# Side-chain requirements for a nanobody against a DUF1904 protein

The site considered here, on a bacterial DUF1904 domain-containing protein, poses a problem of mixed chemistry. Its largely helical surface places acidic and basic side chains beside hydrophobic ones, so a binder must cover nonpolar groups without burying their charged neighbours unpaired.

Target sequence: MPQIKVRGVEIDTICKLSGPLINELAELTGSSQDDFTLELLNSAFIANGGVVPGYPFVEVAWFDRGQEAQDHAAKIITRLIHEAGYPSVDIMFTILDKSRYYENGEHY

Starting nanobody: QVQLVESGGGLVQAEGSLRLSCLVSGDVDDWYSAGWYRQAPGKQREFVARILFDGSTNYADSVRGRFTISKDNSKKTLYLQMGSLQPEDTAVYYCRLLADSSYWGQGTQVTVSS

The two are predicted to dock like this:
Amino acid sequence: MPQIKVRGVEIDTICKLSGPLINELAELTGSSQDDFTLELLNSAFIANGGVVPGYPFVEVAWFDRGQEAQDHAAKIITRLIHEAGYPSVDIMFTILDKSRYYENGEHY
Amino acid sequence: QVQLVESGGGLVQAEGSLRLSCLVSGDVDDWYSAGWYRQAPGKQREFVARILFDGSTNYADSVRGRFTISKDNSKKTLYLQMGSLQPEDTAVYYCRLLADSSYWGQGTQVTVSS
Repeated sequence: MPQIKVRGVEIDTICKLSGPLINELAELTGSSQDDFTLELLNSAFIANGGVVPGYPFVEVAWFDRGQEAQDHAAKIITRLIHEAGYPSVDIMFTILDKSRYYENGEHY
Repeated sequence: QVQLVESGGGLVQAEGSLRLSCLVSGDVDDWYSAGWYRQAPGKQREFVARILFDGSTNYADSVRGRFTISKDNSKKTLYLQMGSLQPEDTAVYYCRLLADSSYWGQGTQVTVSS
């Protein structure tokens, strides 16, 4: 169920990262790796009327697991992105409401 | 530097018991998962048990009810108590600590004879 969207990272890099990233996040949450969705979003970064270089930007949408778990998740993502050669990364969490998330017509 | 050293492996008869220990040397901040994995010859490494930062535990289905994970923070040691051992539990057992990095031990051999 956790939904992870990535911008500003090369496709080959995120493919290589996907194994360790999903493994560590699943370890952190006590979840199955099959519960995770990882997407690369193609995007153009714009400033001053033109296209500018992007930077890694990661959105995590999940059910609330508390601040401590969220901080650990942010550190995991940051470390792996840094190790892949990107010196900067921003991460945003969106806390989902179970009653508003539906899987095959049934909410959580 | 952080290092994990396993001990307690060995040869044991089926239905027997062993306790594995993993000594963590060095200071580790912000650990969030401490656990055990195992790898049998010709197989991929598989999850066995973990303790999370909040004290909750998880077990692989194949070991639930037979294995118990625990830790002693004062001794900086992670334990795996293994009971009702079967030949299919034969593997190299690895300690893993997830914190500011992913740390692995060198492994300790467990051999269960029929």

Residues are numbered sequentially along each chain, not by an antibody scheme. The effect of each substitution is inferred from modelled complexes, so structures and outcomes alike are computed rather than measured.

In the starting model, binder Y32 and F53 cover target L28 and H72, while binder D30 pairs with target K75. Target E27 receives hydrogen bonds from binder S33 and Y37 and salt bridges from binder R50 and R96. Each step is compared with the reference, the best design up to that point, which is initially this nanobody.

## 1. D100E

Binder D100, in CDR3, only grazes target R79, and D100E lengthens it by one methylene while keeping its charge. There is reason to expect that this makes binding weaker, and the reference stands. The variant has no reliable modelled pose, and so faint an original contact does not explain the loss.

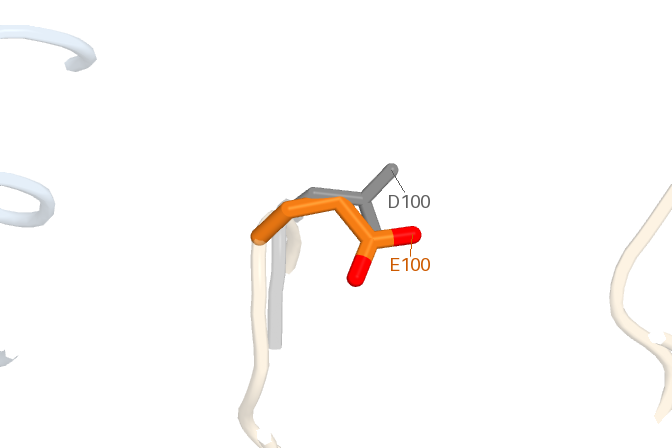
Binder substitution D100E, with the old side chain gray and the new one orange; target residues, blue in these close-ups, are too distant to be drawn here. Throughout, dashed lines are the polar contacts of just the one model drawn; the text counts only contacts that most of the models share.

## 2. Y32T, L52M and N58Q

Binder Y32, in CDR1, hydrogen-bonds to target E24 and lies against L28, H72 and I76. In CDR2, L52 rests on target L28 and N58 brushes target G30. The variant combining Y32T, L52M and N58Q is predicted to lose affinity and is set aside. Its placement is uncertain. Threonine probably covers less surface than the ring, but the three effects cannot be separated.

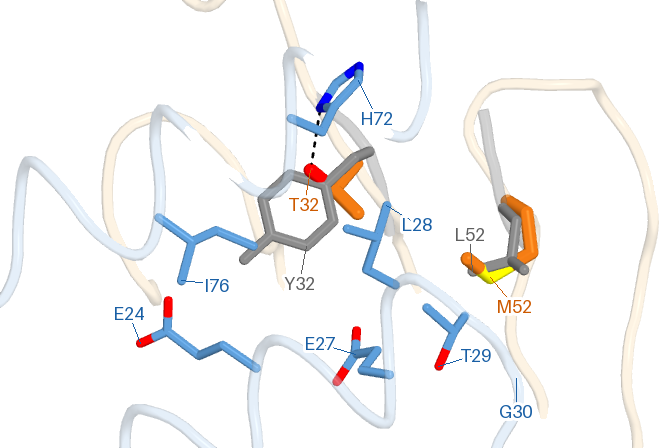
Y32T and L52M near target E24, L28, H72 and I76.

## 3. S33L

The hydroxyl of binder S33, in CDR1, hydrogen-bonds to target E27. Should S33L be adopted, the target is expected to be held far more weakly, so serine stays. No dependable complex emerges. Leucine cannot donate a side-chain hydrogen bond, and its bulk may crowd the other groups around the carboxylate.

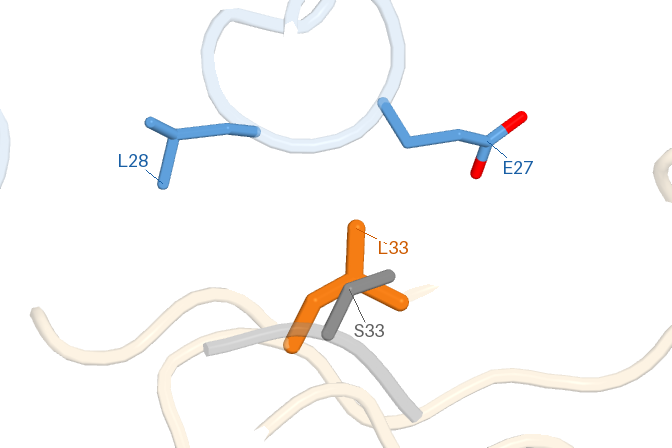
S33L beside target E27 and L28.

## 4. D30E

Binder D30, in CDR1, forms a salt bridge with target K75. There is reason to expect that D30E makes binding stronger, and it enters the reference.

Glutamate keeps the bridge and also lies against target H72, although it approaches the like charge of target E68. Its extra methylene plausibly adds enough contact to outweigh that repulsion. Elsewhere, binder S33 and Y37 settle against target E27 and binder R50 against target G30. Binder Y32 loses its hydrogen bond to target E24, and L52 loosens from target L28.

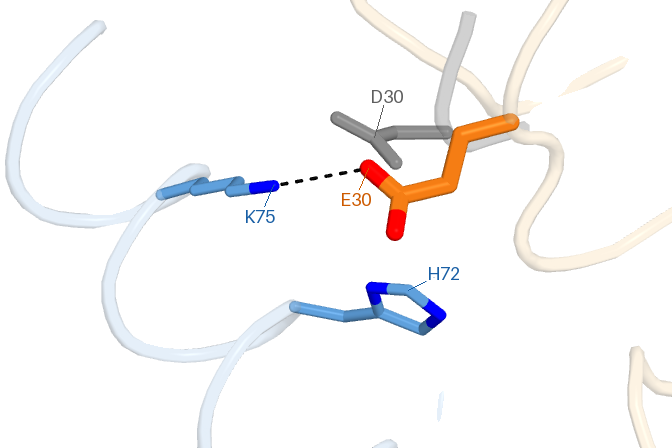
D30E with target H72 and K75.

## 5. L52A, D100P and S101D

Binder L52 now skims target residues 27 to 30. In CDR3, D100 makes a backbone hydrogen bond to target R79, which binder S101 touches lightly. The L52A, D100P and S101D variant is predicted to lose a great deal of affinity and is discarded. It cannot be positioned with confidence. Proline may distort the backbone near target R79 and alanine may leave a gap, but neither effect is isolated.

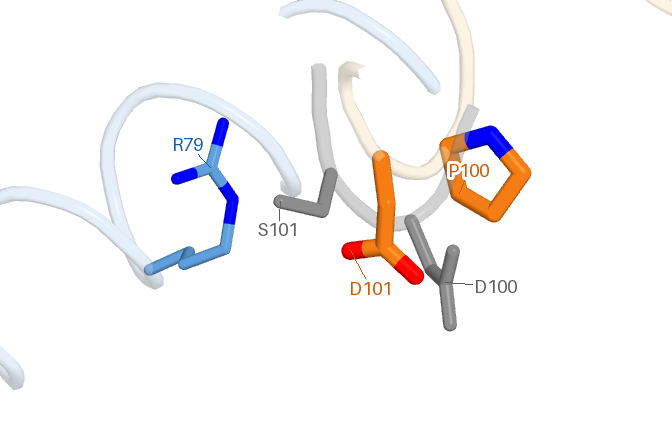
S101D and D100P near target R79, superposed on the reference pose.

## 6. T57L and N58E

In CDR2, binder T57 has no persistent target contact and N58 just reaches target G30. Should T57L and N58E be adopted, the modelled hold on the target is much weaker, so neither is kept. The binding mode is unresolved, and the sparse original contacts do not say why. An added negative charge on a binder that faces several glutamates is one possibility.

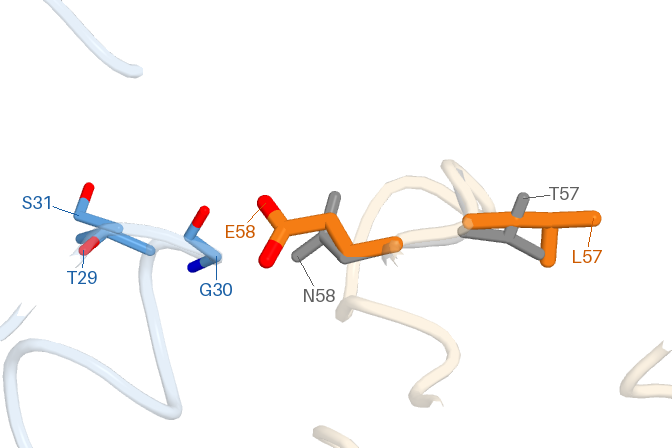
N58E and T57L near target T29, G30 and S31, superposed on the reference pose.

## 7. Y32N and L98Y

Binder Y32 covers target L28, H72 and I76, while L98, in CDR3, lies along target E24, E27 and L28. There is reason to expect that Y32N with L98Y makes binding far weaker, and the reference is unchanged. No credible pose results. The pair shrinks one packing side chain and enlarges another, and either could spoil the fit around target L28.

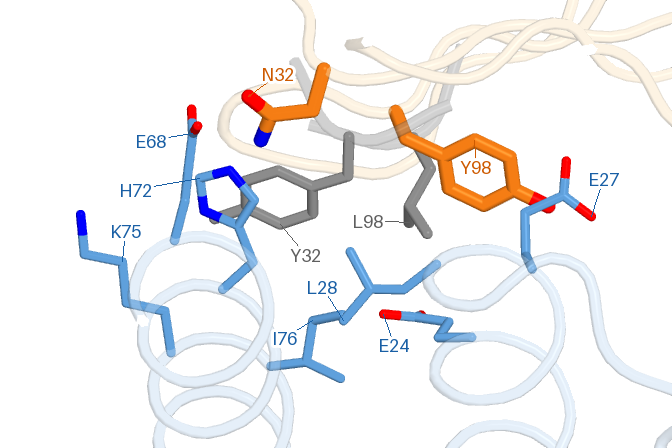
L98Y and Y32N near target E24, E27, L28, H72 and I76, superposed on the reference pose.

## 8. Y32F

Y32F removes only the hydroxyl from the binder ring that rests on target L28, H72 and I76. The variant is predicted to lose much of its affinity and is not carried forward. Its pose is unreliable. The contacts do not account for this, since phenylalanine keeps the ring and the tyrosine's hydrogen bond to target E24 is already absent from the reference.

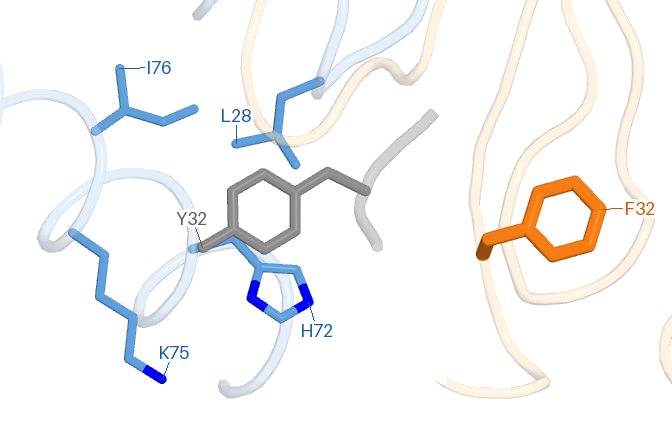
Y32F with target L28, H72, K75 and I76, superposed on the reference pose.

## 9. R96Q

Binder R96, in CDR3, hydrogen-bonds to target N23 and both lies against and forms a salt bridge with target E27. Should R96Q be adopted, the target is predicted to be held far more weakly, so arginine remains. The complex is poorly defined. Glutamine is shorter and neutral, which suggests that polarity alone cannot replace a positive charge reaching the carboxylate.

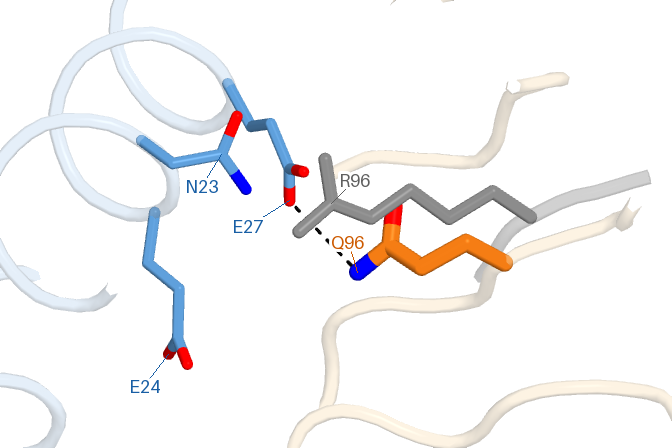
R96Q with target N23, E24 and E27.

## 10. Y32N and L98I

Y32N, which removes the binder ring from target L28, H72 and I76, is now paired with L98I, which moves the branch point of the side chain against target E24, E27 and L28. There is reason to expect much weaker binding, and both are dropped. Again no pose is trustworthy. Sharing Y32N with step 7 casts suspicion on asparagine, without clearing either replacement of L98.

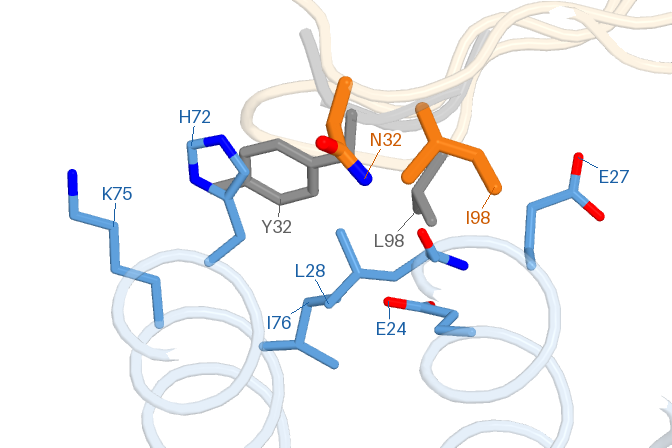
Y32N and L98I near target E24, E27, L28, H72 and I76, superposed on the reference pose.

## 11. L52I

Binder L52 makes only glancing contact with target E27, L28, T29 and G30. The L52I variant is predicted to gain affinity and becomes the reference.

Isoleucine touches the same residues just as lightly, while binder R50 draws away from target G30 and binder L98 from target E27. These contacts do not explain the gain. A β-branched side chain might steady the strand leading into the CDR2 turn, though this is conjecture.

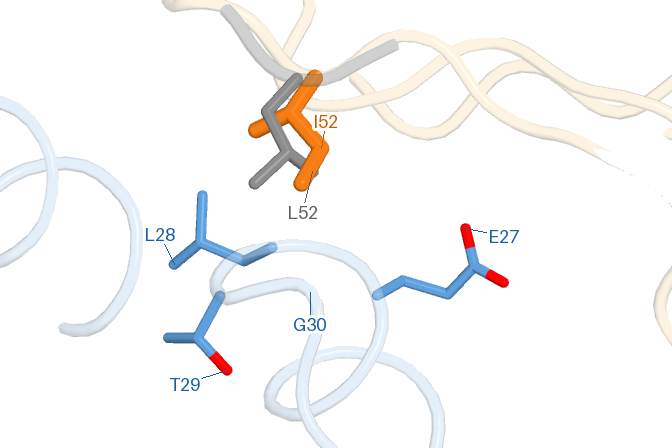
L52I beside target E27, L28, T29 and G30.

## 12. R50I

Binder R50, in CDR2, lies against target E27 and supplies one of its salt bridges. Should R50I be adopted, the expected grip on the target is far weaker, so the reference stands. The variant finds no convincing pose. Isoleucine offers neither charge nor hydrogen bonds, and together with steps 3 and 9 this suggests that target E27 needs several polar partners at once.

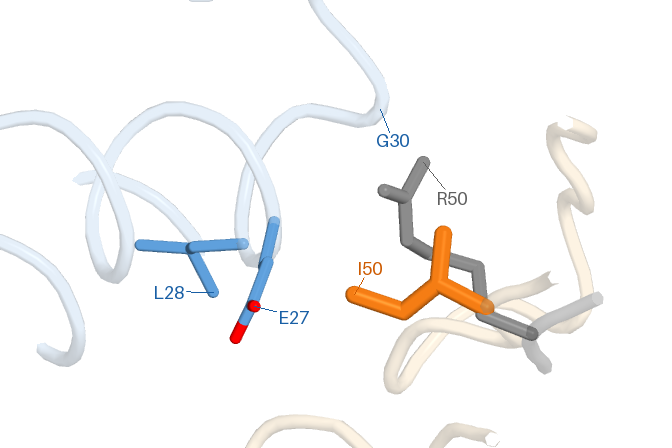
R50I with target E27, L28 and G30.

## 13. Y32D

Binder Y32 now spans target L28, H72, K75 and I76. There is reason to expect that Y32D makes binding much weaker, and it is rejected.

Aspartate still touches target L28 and I76 and gains a hydrogen bond to H72, but no longer lies against K75. Binder E30 loses its packing on target H72, while L98 regains target E27. One hydrogen bond probably cannot repay the loss of the ring and the cost of placing a charge against hydrophobic side chains.

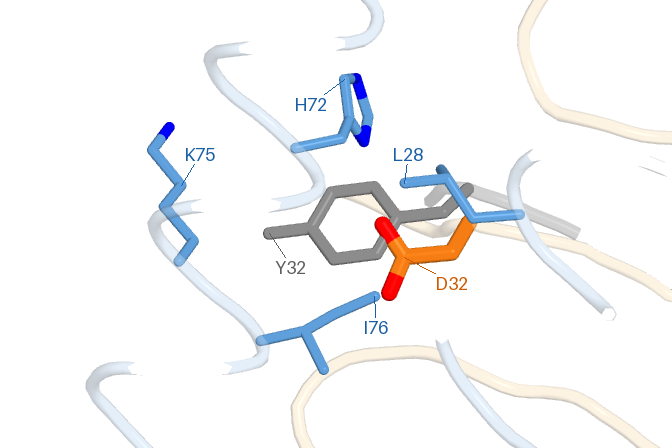
Y32D with target L28, H72, K75 and I76.

## 14. Y32N

Y32N alone puts a small neutral amide in place of the binder ring on target L28, H72, K75 and I76. The variant is predicted to lose affinity heavily and is not retained. Its orientation is uncertain. Since a neutral residue also fares poorly, the aspartate result is unlikely to reflect charge alone, and lost aromatic surface is the likelier common cause.

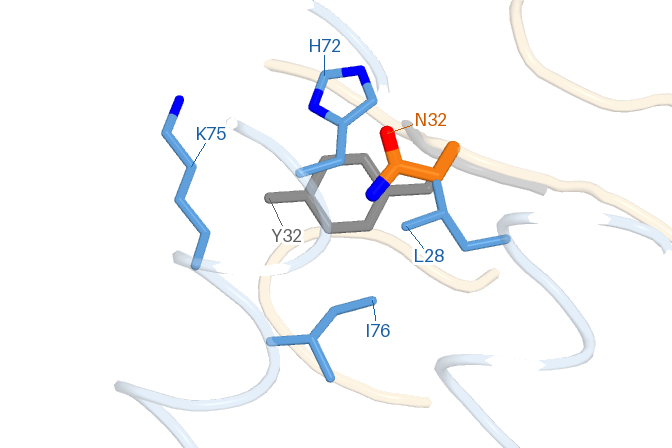
Y32N with target L28, H72, K75 and I76, superposed on the reference pose.

## 15. Y32F and D100E

Y32F and D100E are combined, altering the binder ring on target L28, H72, K75 and I76 and the residue whose backbone bonds to target R79. Should both be adopted, the target is predicted to be held more tightly, and the pair joins the reference.

F32 keeps all four contacts, and E100 keeps the backbone bond while also lying against target K75. Binder L98 gains target E27 and I76, binder Y37 and R96 pack less against E27, and binder E30 again nears target E68. Each substitution was unfavourable alone, in steps 1 and 8, but in references lacking I52. The gain may therefore depend on the pairing, on the background, or on both.

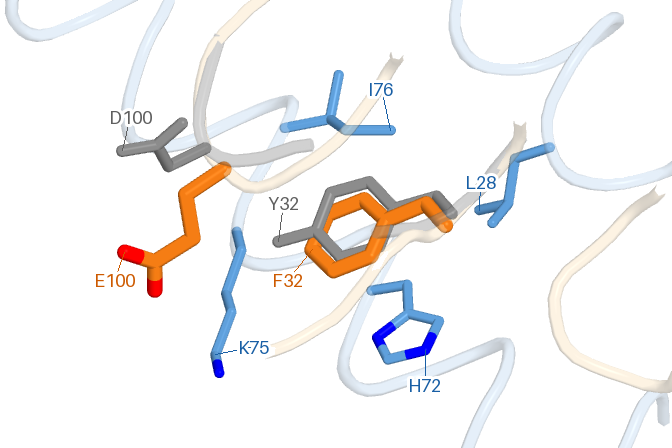
Y32F and D100E with target L28, H72, K75 and I76.

## 16. T57L, S101N and S102P

Binder T57 has no lasting target contact. In CDR3, S101 brushes target R79, and S102 brushes target E24 and R79. There is reason to expect that T57L, S101N and S102P together make binding stronger, and all three are carried forward.

N101 now rests against target R79, whereas P102 stays peripheral and L57 remains out of contact. Binder R96 recovers its packing on target E27, and L98 loses target I76. The new asparagine contact or a loop stiffened by proline could contribute, but no variant separates them.

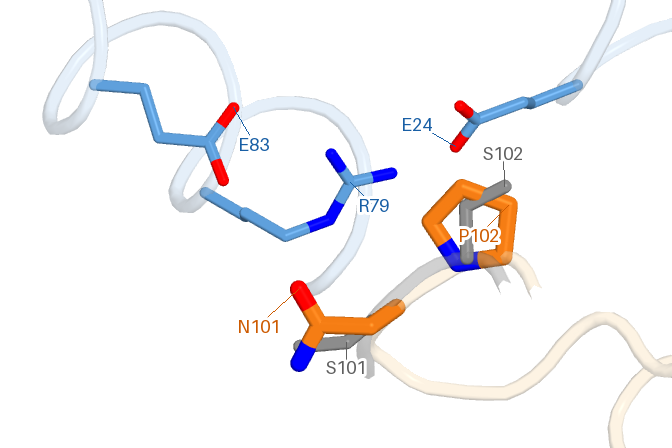
S102P and S101N near target E24, R79 and E83.

## 17. D54N

Binder D54, in CDR2, makes no stable contact with the target. The D54N variant is predicted to keep roughly the affinity of the reference, which is therefore retained. Asparagine is equally out of reach, so charge at this position probably matters little.

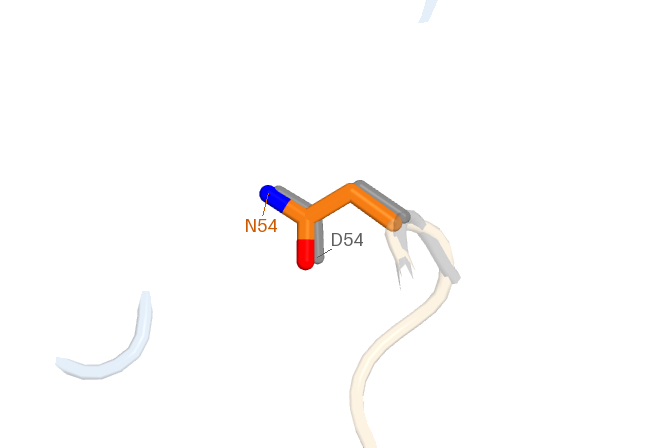
D54N, with no target residue close enough to be drawn.

## 18. N101W

Binder N101 rests against target R79. Should N101W be adopted, the target is expected to be held far more weakly, so asparagine stays. No well-defined complex is obtained. Tryptophan can stack on arginine, but the indole may be too large for a position that accommodates serine and asparagine.

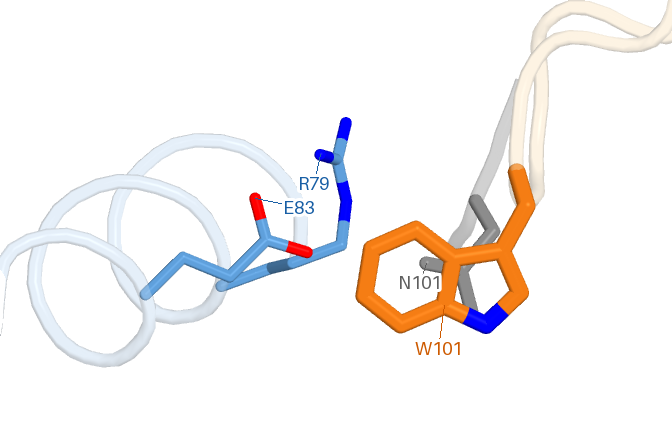
N101W near target R79 and E83, superposed on the reference pose.

## The resulting design and what the site favours

The best design is the reference from step 16, carrying D30E, Y32F, L52I, T57L, D100E, S101N and S102P. Its interface is modelled with confidence, and it is predicted to bind far more strongly than the starting nanobody.

Final sequence: QVQLVESGGGLVQAEGSLRLSCLVSGDVDEWFSAGWYRQAPGKQREFVARIIFDGSLNYADSVRGRFTISKDNSKKTLYLQMGSLQPEDTAVYYCRLLAENPYWGQGTQVTVSS

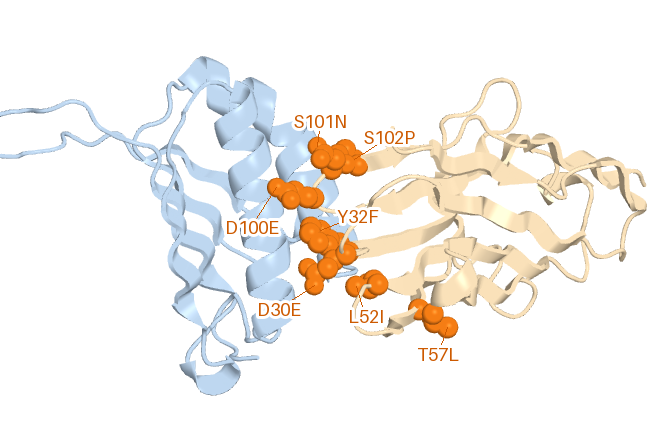
The final complex, with the target pale blue, the binder pale orange and the side chains that differ from the start as orange spheres.

The predictions favour aromatic cover for target L28 and its neighbours. Binder F32 spans target L28, H72, K75 and I76, and binder F53, which is never varied, covers L28, E68, A69 and H72. Small polar or acidic residues at binder position 32 are disfavoured, while the choice between tyrosine and phenylalanine depends on the surrounding sequence.

Around target E27, they favour a small hydrogen-bond donor at binder position 33 and arginines at 50 and 96, although only R96 retains its salt bridge in the final model. Binder L98 packs alongside, on target E24 and E27. At the margins, glutamate at binder position 30 reaches target K75 and H72, and isoleucine is preferred to leucine at 52. Target R79 is met by the backbone of binder E100 and a modest polar side chain at 101.

The predictions argue against losing the ring at binder position 32, removing the polar partners of target E27, and placing a bulky aromatic at binder position 101.